Q: The target is a VapC family toxin from a type II toxin-antitoxin system of Hydrogenophaga sp.: MITHLLDTNIISYALRPQNQRLAHRLHAAMVDEYVGISVITRAEIRAGQCRMEAQDKRRGAIDQMLDALPTLVWTTQAADLYGEAHTLLMNKGQPIGSLDVQIAVHAMAENLVLVTHNTRHFERIPGLKLEDWMV

The starting binder is a nanobody: DVQLVESGGGLVQPGGSLRLSCAASGDISGAYLYGWYRQAPGKQRELVATIIGFIFNYYADSVKGRFTISRDNAKNTVYLQMNSLRPEDTAVYYCNADGGGLFEDDTDYWGQGTLVTVSS

Backbone model:
Amino acid sequence: MITHLLDTNIISYALRPQNQRLAHRLHAAMVDEYVGISVITRAEIRAGQCRMEAQDKRRGAIDQMLDALPTLVWTTQAADLYGEAHTLLMNKGQPIGSLDVQIAVHAMAENLVLVTHNTRHFERIPGLKLEDWMV
Amino acid sequence: DVQLVESGGGLVQPGGSLRLSCAASGDISGAYLYGWYRQAPGKQRELVATIIGFIFNYYADSVKGRFTISRDNAKNTVYLQMNSLRPEDTAVYYCNADGGGLFEDDTDYWGQGTLVTVSS
Repeated sequence: MITHLLDTNIISYALRPQNQRLAHRLHAAMVDEYVGISVITRAEIRAGQCRMEAQDKRRGAIDQMLDALPTLVWTTQAADLYGEAHTLLMNKGQPIGSLDVQIAVHAMAENLVLVTHNTRHFERIPGLKLEDWMV
Repeated sequence: DVQLVESGGGLVQPGGSLRLSCAASGDISGAYLYGWYRQAPGKQRELVATIIGFIFNYYADSVKGRFTISRDNAKNTVYLQMNSLRPEDTAVYYCNADGGGLFEDDTDYWGQGTLVTVSS
């Protein structure tokens, strides 16, 4: 049962060799099958992959990574929450990037915990449950 | 100063096994991404296997199920376990590393290669 949604940055940090504790935590969560990614995050990863040359060694490994992580589709409930969250942030003069808002409301719509190191941005969204696995 | 040093190549009979090692030193010793490539005489260099971080692996179809890439961070070493070797696996095997992030371009680093010969 998926309970946690990973942002793109936490995945990238887990793959760096200096972040062994984060990597072990992510691996354990994947074995226990409680983590996934938003289709928005999948789109970001695919965009990065498409910029790579055809023989780049990363392309096939990225395919394997995306196969190992459940991808959650973005819903009409997330879309309705996006309108509320976007408007709230704009009215407060505290905008965050559109893709980040889309990932945040996806987590809220599915009642998931968003795993991110960028808690300063995401804590601006009321009702969003956050965990920072870098700490 | 960045160096990749391959070892473990040699002569082996069909059906045999070899374990290749790639020891990394210098600024790339904790590289994000490692790959093994091979080049048979008269052929183009081809990707054999990739490891990203500690978790994600890729294998060419020709070696899938027979070869395993792995990483030992304490030794800054990447391995290629080659089982059920066939004559068509005969090639010079090269280690390759990239120290950039997942989507960051960076300079590729190459070892000098280690020869694997599969022959009776």

How does it sit on the target?

A: All structures and outcomes here come from computation, not measurement. Numbering is sequential along each chain, not by an antibody scheme. The binder's CDR2 covers a helical surface that includes target Leu15, Met30, Ala61 and Met65. In CDR3, Leu102 and Phe103 make hydrophobic contacts, while Asp105 and Asp108 form salt bridges with target Arg58 and Lys57, respectively.

Q: The first step is I52L. How well does the binder bind afterwards?

A: Better, by prediction, so this becomes the working design. Both side chains rest against target Leu15 and Ala61 from CDR2. Leucine's shape may fit better, but the contacts don't explain the gain.

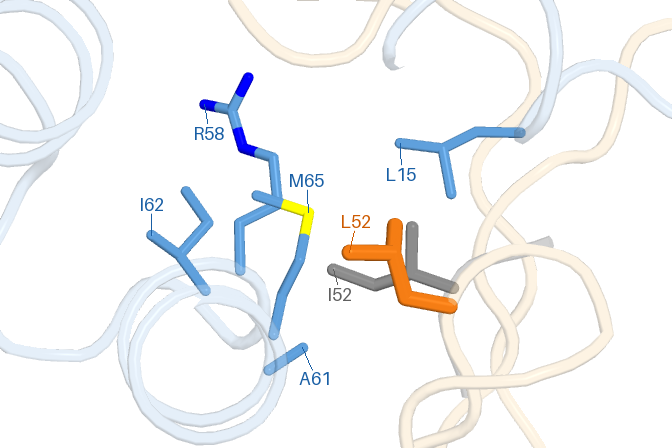
I52L near target Leu15 and Ala61, with the old side chain gray, the new one orange and target residues blue. Each close-up shows one of several predicted models, with close polar atoms joined by dashes; the text follows the consensus of the predictions, so the two can differ.

Q: Is L102A bad news for binding?

A: Yes, the prediction is worse. Leu102 lies against target Leu15 and Ile62, and its backbone hydrogen-bonds to target Arg58. Alanine yields no reliable pose, suggesting that the larger side chain helps anchor CDR3.

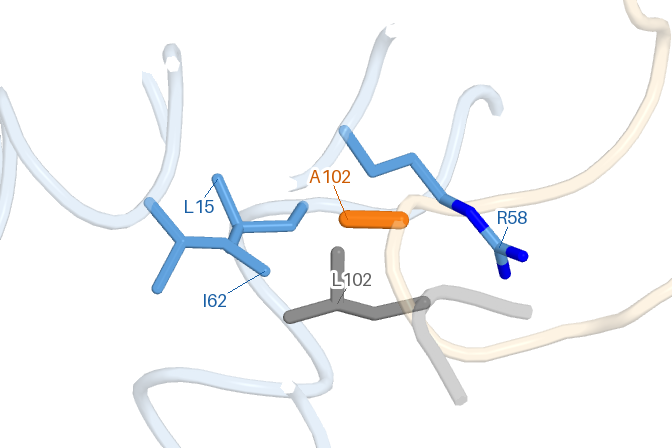
L102A beside target Leu15, Arg58 and Ile62.

Q: Is G30D a gain, a loss or neutral?

A: Neutral in the prediction, and it isn't kept. In CDR1, Gly30 only grazes target Pro17, and aspartate merely skims Arg16, Pro17 and Gln18, apparently too lightly to matter.

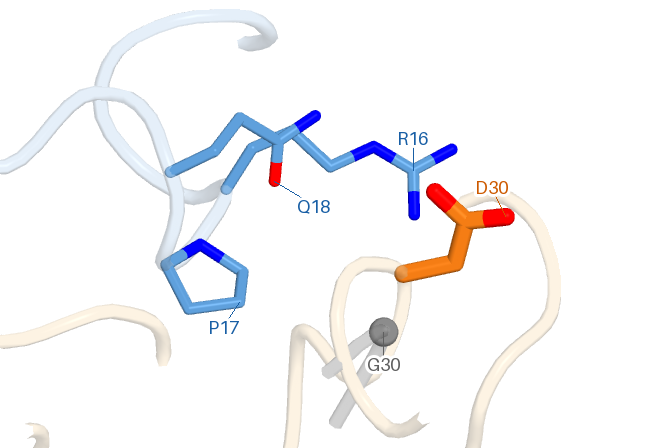
G30D beside target Arg16, Pro17 and Gln18.

Q: How does G101E affect the favourability of binding?

A: It is predicted to rise sharply, and the mutation is kept. Gly101 in CDR3 hardly reaches target Arg58, whereas glutamate forms a salt bridge with target Arg16. That charge pair probably outweighs the contact binder Ile55 loses with target Leu26.

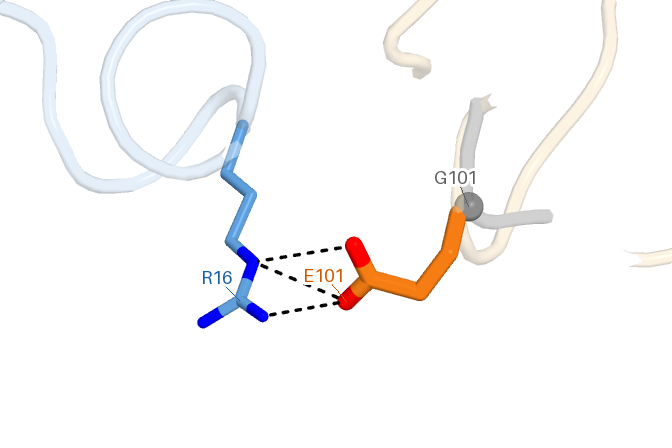
G101E beside target Arg16.

Q: How well does it bind after Y32F?

A: Less well, by prediction. Tyr32 in CDR1 leans on target Arg58, while phenylalanine only brushes target Leu15. Binder Leu102 also loses its packing against Arg58. The hydroxyl may help seat the ring beside that charged residue.

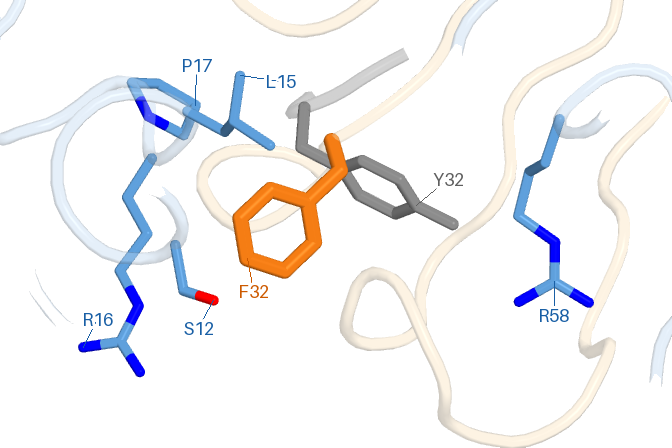
Y32F near target Leu15, Arg16 and Arg58.

Q: Is F56S bad news?

A: Yes, modelled binding weakens. Phe56 in CDR2 covers target Leu15, Met30, Met65 and Ala68. Serine hydrogen-bonds to the backbone of target Ala61 and touches Gln64 and Met65, while its neighbours' contacts shift. The new bond seems a poor trade for burying a hydrophobic patch.

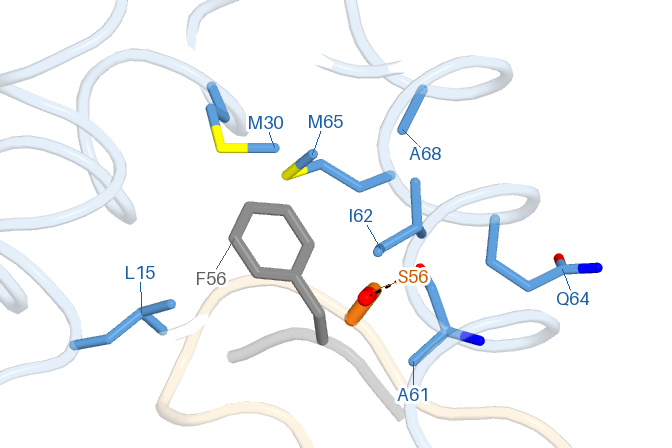
F56S among target Leu15, Met30, Ala61 and Met65.

Q: How would you label A31I?

A: A predicted loss. Either CDR1 residue scarcely meets target Pro17, and binder Ile55 even regains target Leu26, so the contacts leave this unexplained.

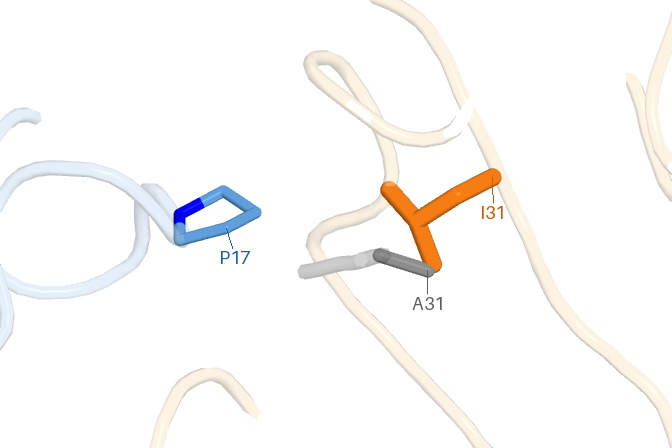
A31I beside target Pro17.

Q: What does L33Q/F54R do to the favourability of binding?

A: Computed favourability falls steeply. Gln33 in CDR1 keeps leucine's contacts with target Lys57 and Arg58. Phe54 in CDR2 rests on target Pro17, Gln20 and Ala23, but arginine only grazes Gln20. Elsewhere, hydrogen bonds appear and packing is lost. Burying polar groups could be costly, but neither mutation can be blamed alone.

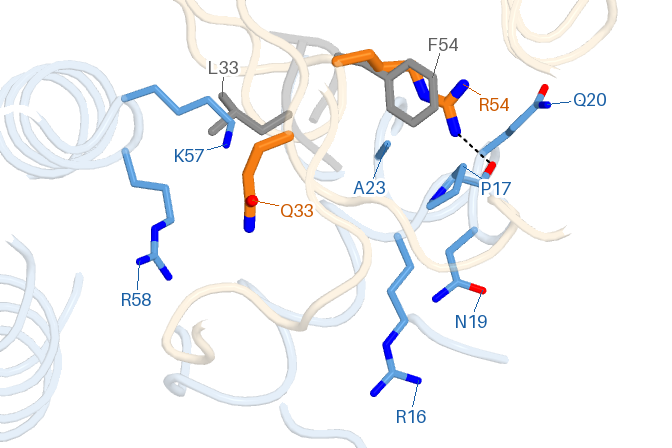
L33Q/F54R with target Pro17, Gln20, Ala23, Lys57 and Arg58.

Q: How well does it bind after F54S/D106P?

A: Better, the prediction says, and both join the working design. Ser54 gives up the ring's contacts, while Pro106 in CDR3 brushes target Arg58, where aspartate had no steady partner. Binder Ile55 moves from target His27 to Ala23, Leu26 and Met30. That repacking or a stiffer CDR3 may help, but the two mutations' effects can't be separated.

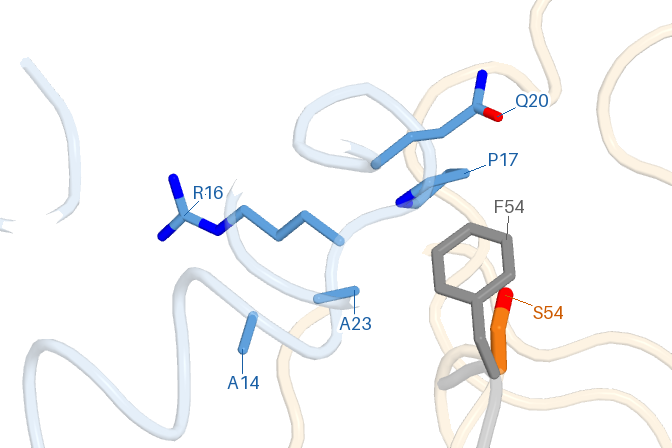
F54S near target Pro17, Gln20 and Ala23.

Q: Is D108S bad news for binding?

A: Yes, it is predicted to be. Serine loses the CDR3 salt bridge to target Lys57 and finds no lasting contact. Binder Asp98 also ends up near target Asp56, where like charges may repel.

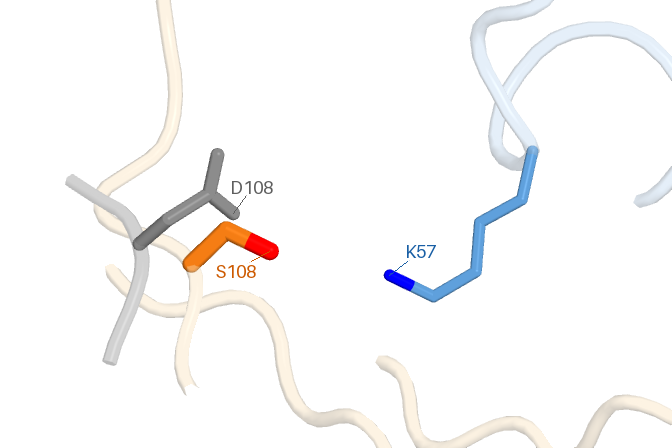
D108S beside target Lys57.

Q: And D108W: gain, loss or neutral?

A: A large predicted loss. Tryptophan lies against target Asp56 and Lys57 but cannot form the salt bridge. Bulk apparently doesn't substitute for charge here, so Asp108 stays.

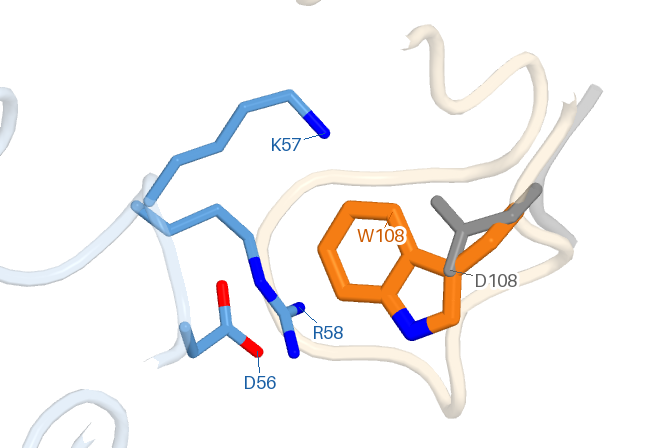
D108W beside target Asp56, Lys57 and Arg58.

Q: How does N96D affect favourability?

A: It goes down in the prediction. Binder Asn96 hydrogen-bonds to target Lys57; aspartate stays against that lysine and makes a salt bridge instead. With binder Asp108 already paired there, another acid may cost more in repulsion and lost hydration than it returns.

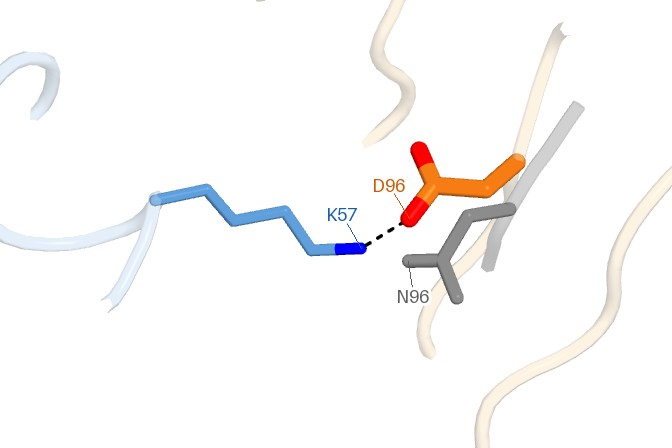
N96D beside target Lys57.

Q: How well does it bind after the I55L step?

A: It is expected to bind better, and the mutation is carried forward. Ile55 in CDR2 touches target Ala23, Leu26 and Met30, while leucine settles against Leu26 and His27. Its different branching may suit this helix face.

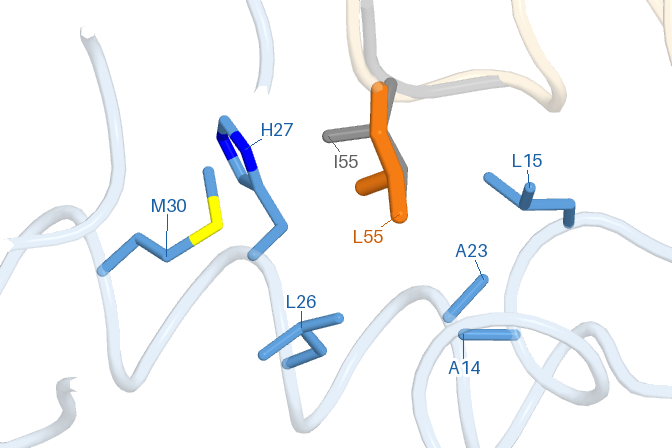
I55L near target Ala23, Leu26, His27 and Met30.

Q: Is F56I bad news?

A: Yes, predicted binding is far worse. Isoleucine keeps target Met65 but trades Leu15, Met30 and Ala68 for Ala61 and Gln64. Taken with serine's result, this suggests the patch needs the ring's reach, and that hydrophobicity alone isn't enough.

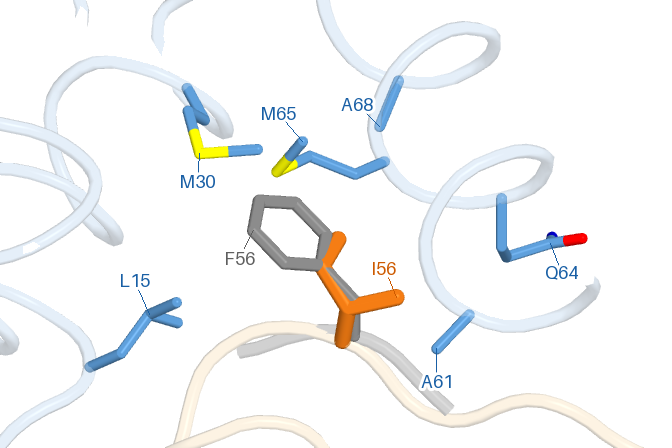
F56I among target Leu15, Met30, Met65 and Ala68.

Q: Which label does E101S get?

A: A predicted loss, so Glu101 stays. Serine only skims target Arg16 and Arg58, and the salt bridge is gone. Other contacts shift too, but glycine and serine both trailing glutamate points to the charge pair.

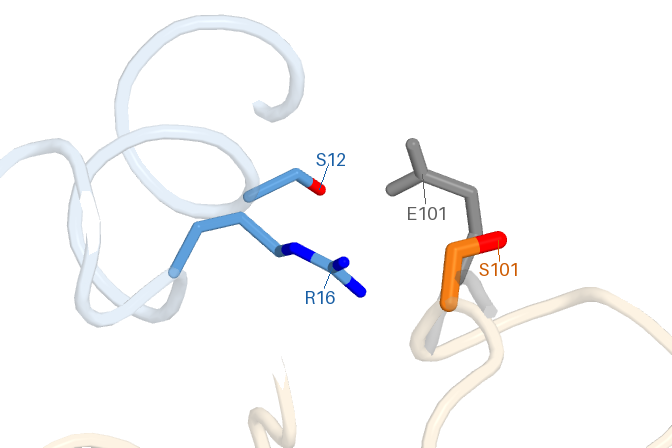
E101S beside target Ser12 and Arg16.

Q: Which design comes out best?

A: The one carrying I52L/F54S/I55L/G101E/D106P, which has a confidently modelled interface and is predicted to bind far better than the start: DVQLVESGGGLVQPGGSLRLSCAASGDISGAYLYGWYRQAPGKQRELVATILGSLFNYYADSVKGRFTISRDNAKNTVYLQMNSLRPEDTAVYYCNADGGELFEDPTDYWGQGTLVTVSS

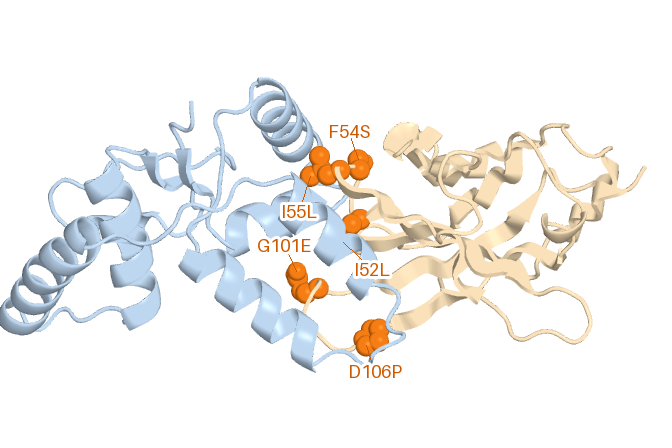
The final complex, with the target pale blue, the binder pale orange and the side chains that differ from the start as orange spheres.

Q: What does this target want from a binder?

A: The predictions favour well-shaped hydrophobic side chains against its helices: leucines at binder positions 52, 55 and 102, and phenylalanine at 56. Binder Phe103 also covers target Ile45, Gly48 and Met52, though no step tests it. They favour specific partners for the target's basic residues too: binder Glu101 for Arg16, and binder Asp108 with neutral Asn96 for Lys57. Binder Ser54 and Pro106 are supported only as a pair.

In the binder, the predictions argue against shrinking Phe56 or Leu102, removing either salt-bridging acid, adding an acid at 96, dropping Tyr32's hydroxyl, placing isoleucine at 31, or combining Gln33 with Arg54.